The site on this DoxX family membrane protein offers a binder few chemical handles. It is mostly helical and lined with leucine, isoleucine and valine, broken up by small alanines and glycines, with charged side chains at one end. The problem is to achieve a specific fit on a largely nonpolar surface.

The target sequence is: MPRSRLLLAGFFLSAGIAHLTFLKKFFESIVPGWVPGGPAKVNTAAGVAEFAGGALVLVPGAERYARPYLIALLLGVFPANIQMAVAPDTMPGARGVPRALLWARLPLQVLPILWVRSALRSDDA

The starting design, a 63-residue minibinder, is: ELYLEILLLAAIAIYKAAKDDPELQEEVEEIIEKIKDSDDDDDDTITEIMSQLFSIVAKLVNR

Folding the sequences together gives this model.
């Protein structure tokens, strides 16, 4: 298995665990108020989904499913990141953060998407 | 209960990833049975299952 895929799997597996452990309160603090279910349920769902995505990366031949799944997860967090940049006062986790930094995060989120696309390339048509 | 179903899919993925290591596959099968026997999807149960599966992945990567 390529080392890029092992690193990708490790990233998503560990991110999923972190959602429920040492980063739980942080991730709950950045859940937008308009998301149904509330901070605790939304954070747990994100952690579980990211963990499962990381595990899926490990399956030989599953690239055609893992790639769109992980890209969808990464795109799914963009609305929250956009809200932090546009209206930081609405989100406890964004309070006190310089606005330039909140805006800089948006283009940086492209890097994990490019990583998923590159590491999980498929020749299937 | 949805979280446990997603964790079951993750366990199956790790089982398939360990296709060349029957001992690790047996460890994953035990976790799969634990997931199937669980009625609770509280954070403690989910975290325990995730930690056990992650430990197996760490062994898989290090072999």
């Amino acid at each position: 298995m390529p080392r890029s895929r092992l690193l990708l799997a490790g990233f998503f597996l560990s991110a999923g665990i972190a959602h429920l452990t040492f980063l739980k309160k942080f991730f709950e603090s950045i859940v937008p108020g308009w998301v149904p279910g509330g901070p605790a349920k939304v954070n747990t769902a994100a952690g579980v989904a990211e963990f499962a995505g990381g595990a899926l990366v490990l399956v030989p031949g599953a690239e055609r499913y893992a790639r769109p799944y992980l890209i969808a997860l990464l795109l799914g967090v963009f609305p929250a990141n956009i809200q932090m940049a546009v209206a930081p006062d609405t989100m406890p986790g964004a309070r006190g953060v310089p606005r330039a930094l909140l805006w800089a995060r948006l283009p940086l989120q492209v890097l994990p998407i490019l990583w998923v696309r590159s590491a999980l390339r498929s020749d299937d048509a | 209960e949805l979280y446990l179903e997603i964790l079951l899919l993750a366990a199956i993925a790790i089982y398939k990833a360990a296709k060349d290591d029957p001992e690790l596959q047996e460890e994953v099968e035990e976790i799969i049975e634990k997931i199937k026997d669980s009625d609770d999807d509280d954070d403690d149960t989910i975290t325990e299952i995730m930690s056990q599966l992650f430990s197996i992945v760490a062994k898989l990567v290090n072999r």

All structures and binding effects described here are computed, and however plausible, none has been measured. The binder initially lays its first helix along target V48, F51, A52 and A55, and its third along target L13, I17, L20 and F51. Each variant is built on, and compared with, the best design so far, called the parent. Changes always refer to binder residues.

The first variant combines I6V with V57Y and is predicted to bind more tightly. Binder residue 6 still rests on target V48, although binder L7 loses its contact there. On the third helix, tyrosine keeps the valine's contacts with target L13 and L58, reaches G10, and hydrogen bonds to the backbone of L6 and G10. Glycine leaves backbone accessible, which plausibly suits a ring tipped with a hydroxyl, though the two changes are not separated. Both are carried forward.

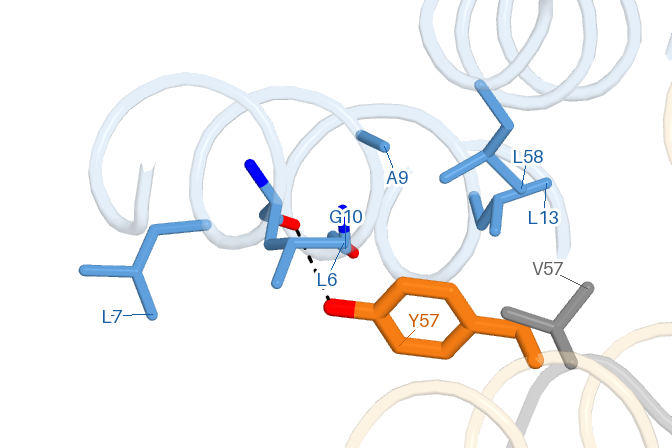
V57Y beside target L6, G10, L13 and L58, with the old side chain gray, the new one orange and target residues blue. Only one of the repeated predictions is pictured each time, with dashes for its possible hydrogen bonds; the discussion ignores those that don't recur across predictions.

With Y3L, F54Y and Y57E, predicted affinity decreases sharply. No reliable binding arrangement emerges, so only the parent's contacts can be read: binder Y3 lies on target T44, A45 and V48, and F54 on target L13 and I17. Replacing Y57 with glutamate would put a charge among target leucines, a likely but unisolated cause.

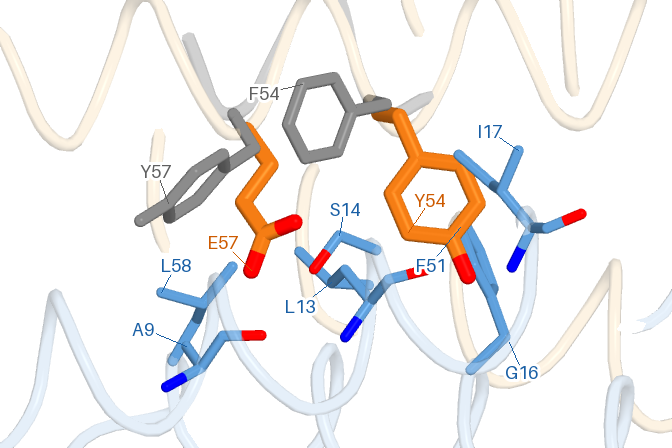
Y57E and F54Y overlaid on the parent's pose, near target L13, I17 and L58.

A variant carrying D37K and S51E ranks about level with the parent. Residue 37, on the binder's second helix, has no consistent target contact with either charge. The longer glutamate at 51 settles against target I17, which serine only grazes, but brings no evident benefit, and the parent stays.

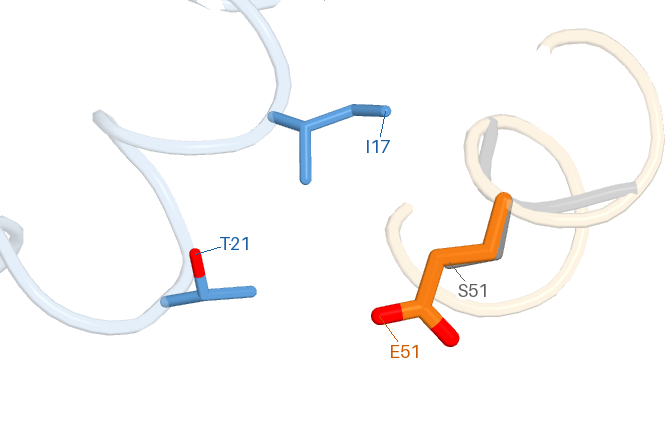
S51E beside target I17 and T21.

The single change L53R ranks far lower. In the parent, this third-helix leucine sits against the ring of target F51; with arginine, the complex cannot be modelled with confidence. The loss belongs to this position alone, and suggests that a long, charged side chain is a poor substitute for nonpolar packing here.

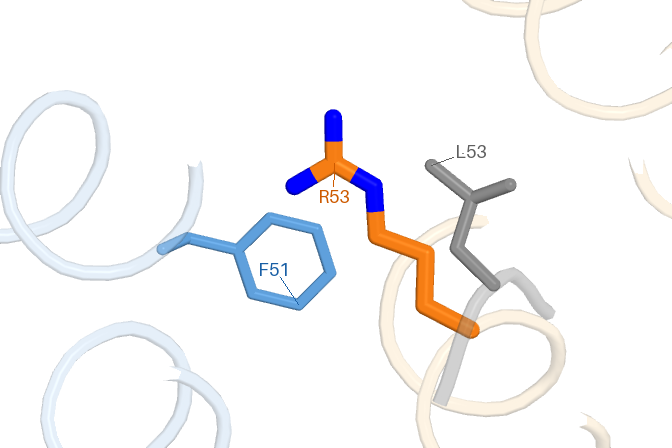
L53R overlaid on the parent's pose, beside target F51.

Together, Y3F, D43N and M50F give a design predicted to bind much more weakly, with no dependable pose. Binder residue 3 loses only a hydroxyl. Asparagine, however, cannot form the salt bridge that binder D43 makes with target K24, and a rigid ring replaces M50, which nestles among target G16, I17, L20, V48 and F51. Either disruption could be responsible.

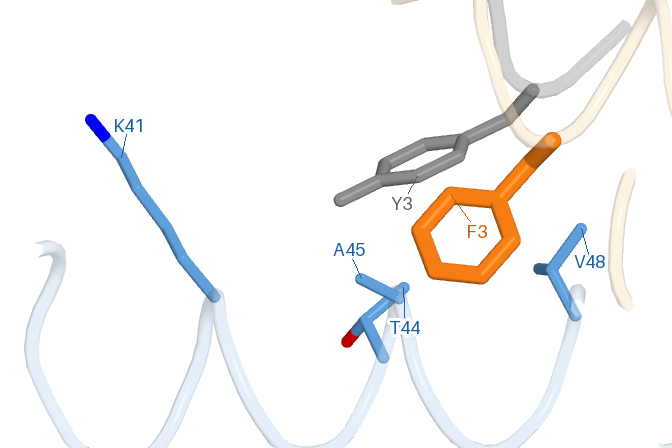
Y3F overlaid on the parent's pose, near target T44, A45 and V48.

The next variant carries Y3P, L9F and D37K, and predicted affinity increases. Proline, often well tolerated at the start of a helix, retains target T44 and V48 but gives up A45. Phenylalanine at 9 reaches target A52 and L56, where leucine has no lasting contact, while K37 stays off the interface. Binder L7 also regains target V48, and D43 meets target L20. The wider nonpolar coverage may explain the gain, and all three changes enter the parent.

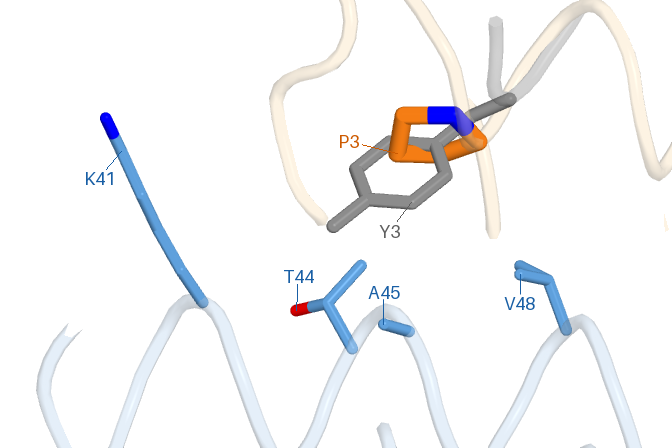
Y3P near target K41, T44, A45 and V48.

Pairing I14V with L53M leaves predicted affinity essentially unchanged. The shorter valine on the first helix only brushes target A55, while methionine takes over the leucine's contact with target F51. Beside the arginine result, this suggests that position 53 needs nonpolar character more than one exact shape. Neither change is kept.

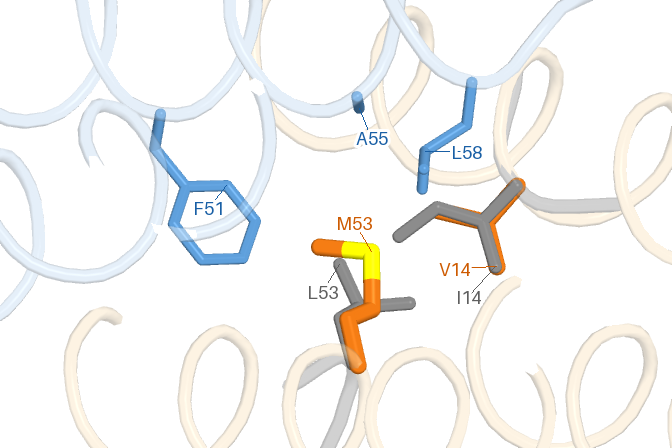
I14V and L53M near target F51, A55 and L58.

When D43L, M50W and Y57V are combined, the variant ranks far lower and its placement becomes uncertain. Leucine can supply neither the salt bridge to target K24 nor the hydrogen bond to T44. Tryptophan may crowd the methionine's space by target G16, and valine cannot hydrogen bond to the target backbone as the tyrosine does. Their separate costs are unknown.

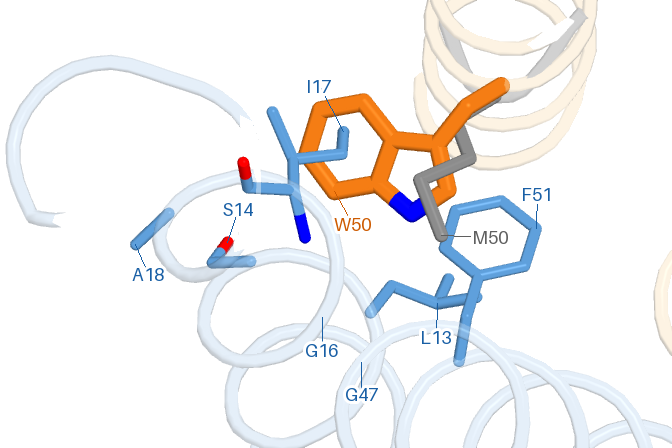
M50W overlaid on the parent's pose, near target G16, I17 and F51.

For V6A with Y57L, predicted affinity decreases steeply. Alanine makes only glancing contact with target V48 and A52. Leucine at 57 lies against target L13, A55 and L58, but forfeits the hydrogen bonds to L6 and G10. Binder F54 gains target F51, whereas binder I14, K16 and A17 lose target A55, V59 and L58, respectively. The first helix thus appears to loosen as the polar anchor disappears.

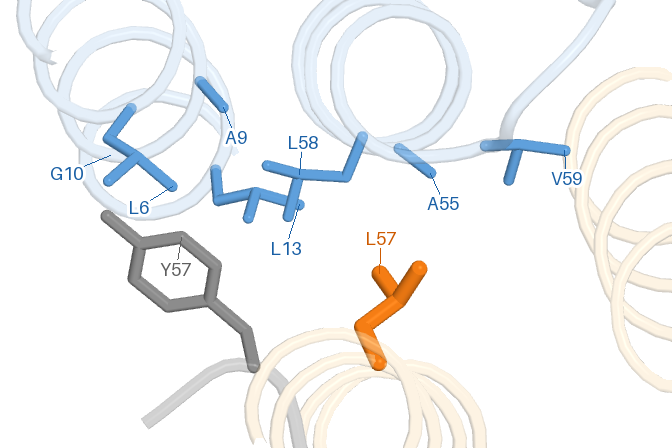
Y57L near target L6, G10, L13, A55 and L58.

The combination of L53I, F54Y and Y57N is predicted to bind about as tightly as the parent. Isoleucine still meets target F51, but the binder shifts: Y54 moves onto target G10 and S14, and binder L2 engages the target as binder V6, L7 and A10 lose contacts. Asparagine at 57 touches target L13 and preserves a hydrogen bond to the backbone of L6. Side-chain hydrogen bond donation may therefore matter more here than the ring, although the shift complicates the comparison. The parent is retained.

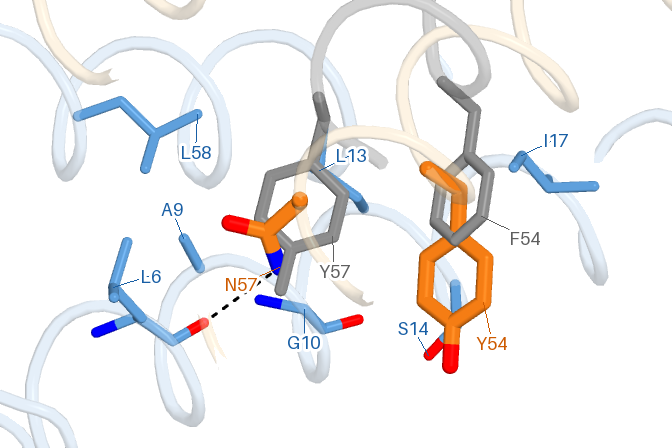
Y57N and F54Y near target L6, G10, L13 and S14.

On its own, E1G ranks higher. Neither glutamate nor glycine at the binder's amino terminus makes a persistent target contact, so the contacts do not explain the gain. The glycine is carried forward.

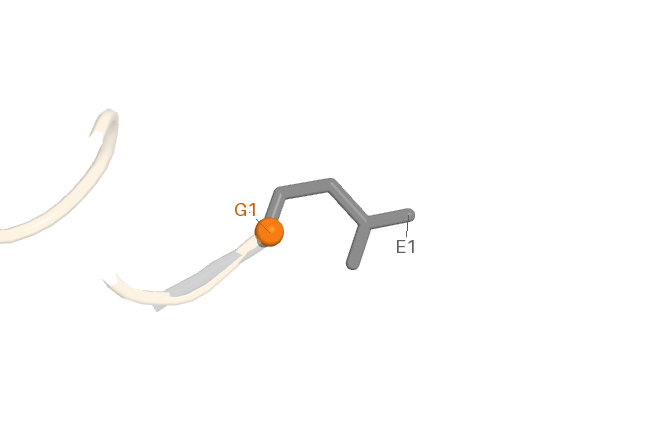
E1G, with no target residue near enough to be drawn.

A variant with M50F and F54N is predicted to bind far more weakly, and no trustworthy complex is obtained. Both positions lie on the third helix and contact target I17 in the parent. Phenylalanine may fit the methionine's space badly, while a small polar asparagine would cover target L13 and I17 less well than an aromatic ring.

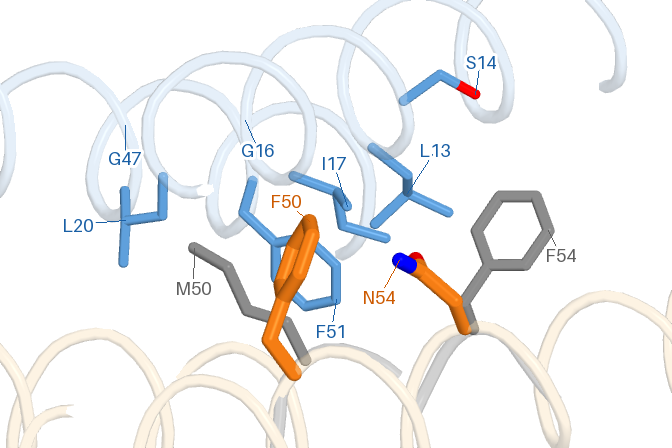
M50F and F54N overlaid on the parent's pose, near target L13, G16, I17 and F51.

With L2P, V28I and S51E, predicted affinity increases. Binder positions 2 and 28 have no regular target contact before or after, and E51 merely skims target I17 and T21. Binder P3 eases away from target T44 and V48, and K16 from target V59. These contacts offer no clear explanation, particularly as S51E earlier belongs to a neutral pair. All three changes pass into the parent.

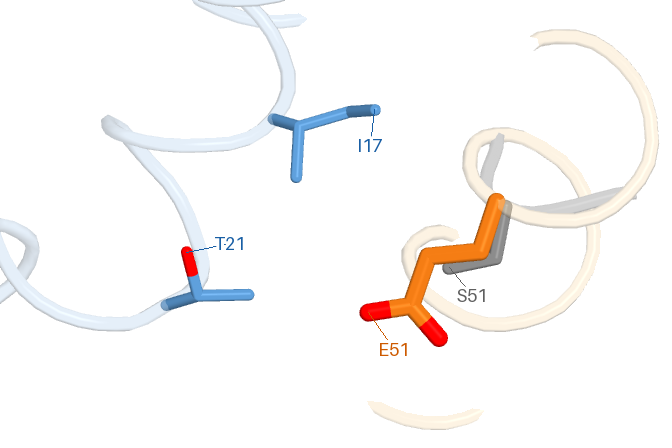
S51E near target I17 and T21.

Introducing L7F and I14V into the first helix produces a variant that ranks much lower. Leucine at 7 fits against target V48 and F51, whereas the larger ring hardly meets F51. Valine at 14 exchanges target A55 for a faint contact with L58, and binder A10, A17 and D43 also lose contacts. Because I14V is tolerated alongside L53M, L7F is the likelier cause, perhaps by disturbing how the helix sits.

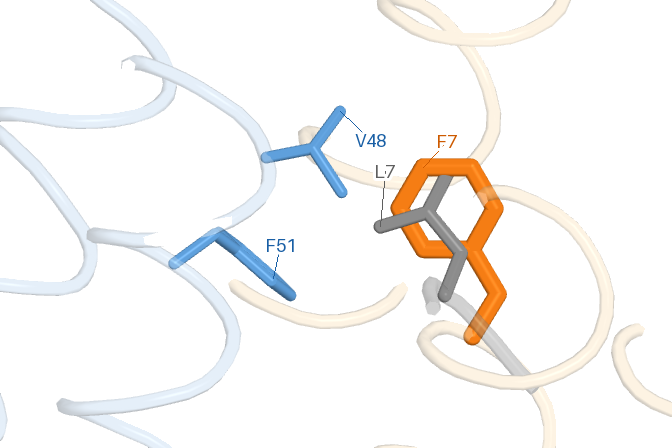
L7F beside target V48 and F51.

The third-helix changes T47S, F54Y and V61A make little difference to predicted affinity. Serine rests on target L20, which threonine only grazes, and residue 61 remains marginal to target L6. Tyrosine covers target L13 and I17 just as phenylalanine does, so position 54 seems to accept either ring, which points away from F54Y in the earlier loss with Y3L and Y57E. None of the three is adopted.

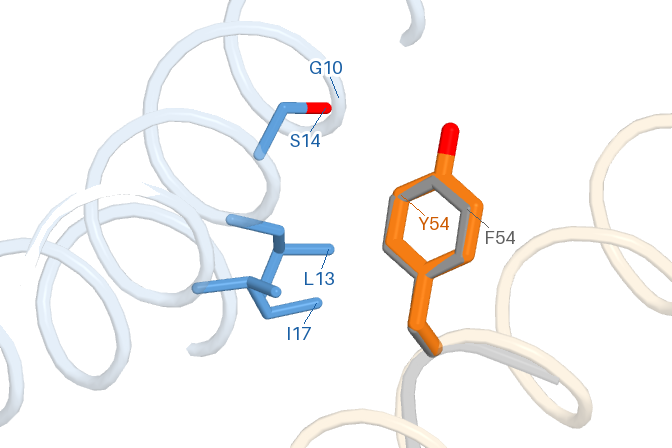
F54Y near target G10, L13, S14 and I17.

Three leucine substitutions, P3L, A10L and Y57L, yield a design predicted to bind more weakly. Binder L3 covers target T44, A45 and V48, and L10 adds target A55 to the alanine's F51 and A52. Yet binder A13 and I14 lose A55, and residue 57 again gives up its backbone hydrogen bonds. The added nonpolar contacts apparently do not make up for those lost.

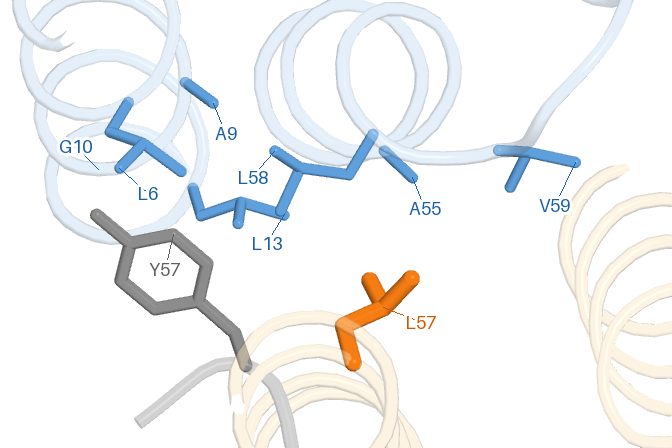
Y57L among target L6, G10, L13, A55 and L58.

After T47F and M50I, predicted affinity decreases greatly and the pose is unresolved. A bulky ring replaces a threonine lying just within reach of target L20 and T21. Isoleucine is nonpolar, but it is shorter than methionine and branched near the backbone, so it may fail to span the space between target G16 and F51.

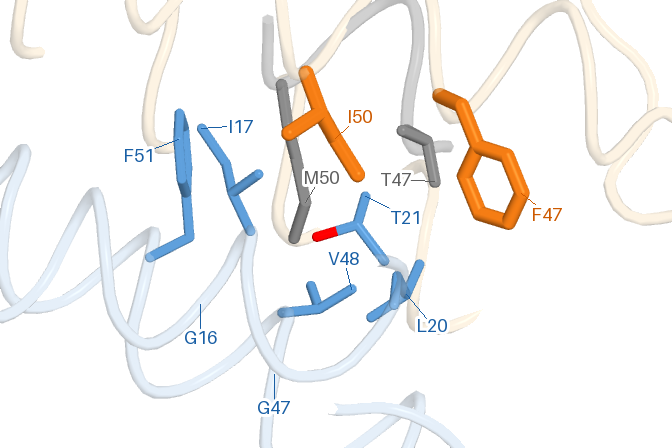
M50I and T47F overlaid on the parent's pose, near target G16, L20, T21 and F51.

Restoring two starting residues through P3Y and V6I gives a variant that ranks lower. Tyrosine lies across target T44, A45 and V48, which proline scarcely reaches, and isoleucine keeps V48. Meanwhile binder A10 loses target A52, and D43 loses target L20. Extra bulk at the start of the first helix may compromise the fit elsewhere.

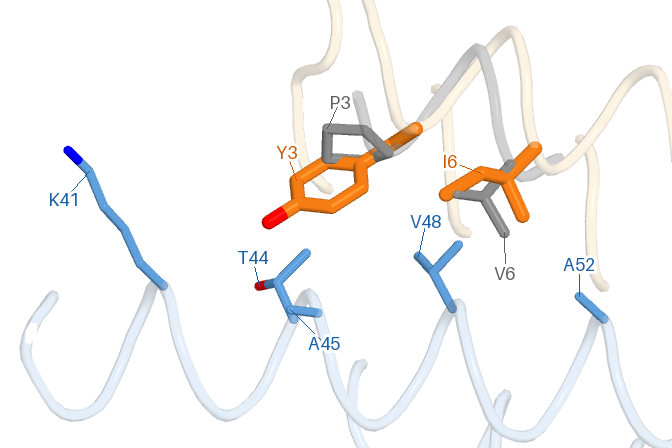
P3Y and V6I near target T44, A45, V48 and A52.

The variant with A10E and M50A is predicted to bind much more weakly, and cannot be placed reliably on the target. Glutamate would bring a charge against target F51 and A52, while alanine would vacate most of the methionine's space. Either could be costly.

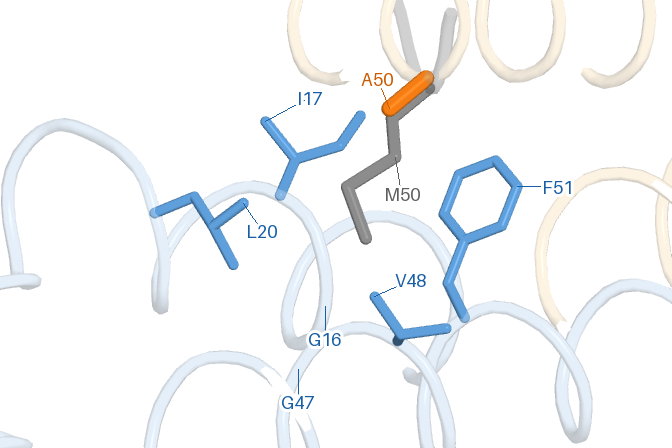
M50A overlaid on the parent's pose, near target G16, I17, L20, V48 and F51.

The best design overall carries E1G, L2P, Y3P, I6V, L9F, V28I, D37K, S51E and V57Y. It ranks far higher than the starting design, and its interface is modelled with confidence.

Its sequence is: GPPLEVLLFAAIAIYKAAKDDPELQEEIEEIIEKIKKSDDDDDDTITEIMEQLFSIYAKLVNR

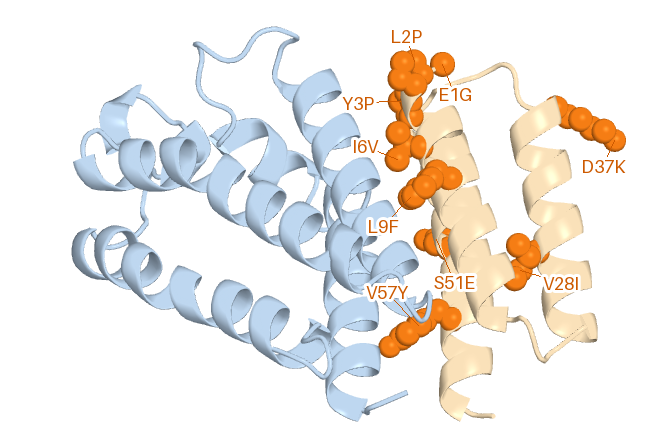
The final complex, with the target pale blue, the binder pale orange and side chains that differ from the start as orange spheres.

The predictions favor two closely fitted nonpolar helices with a polar anchor near each end of the third. On that helix, they favor flexible methionine at 50 among target G16, I17, L20, V48 and F51; every variant replacing it ranks far lower, though always with other changes. Position 53 suits leucine, methionine or isoleucine against target F51, and 54 an aromatic ring over target L13 and I17. The anchors are binder D43, paired with target K24 and T44 but never changed alone, and a hydrogen bond donor at 57, preferably tyrosine, directed at the backbone of target L6 and G10.

On the first helix, the predictions favor proline at 3, valine at 6 and leucine at 7 near target V48, phenylalanine at 9 reaching L56, and alanines at 10, 13 and 17 with isoleucine at 14 along target F51 to L58. They argue most directly against arginine at 53 and, less conclusively, against acidic residues at 10 or 57, a purely nonpolar side chain at 57, and added bulk at 7 or 50.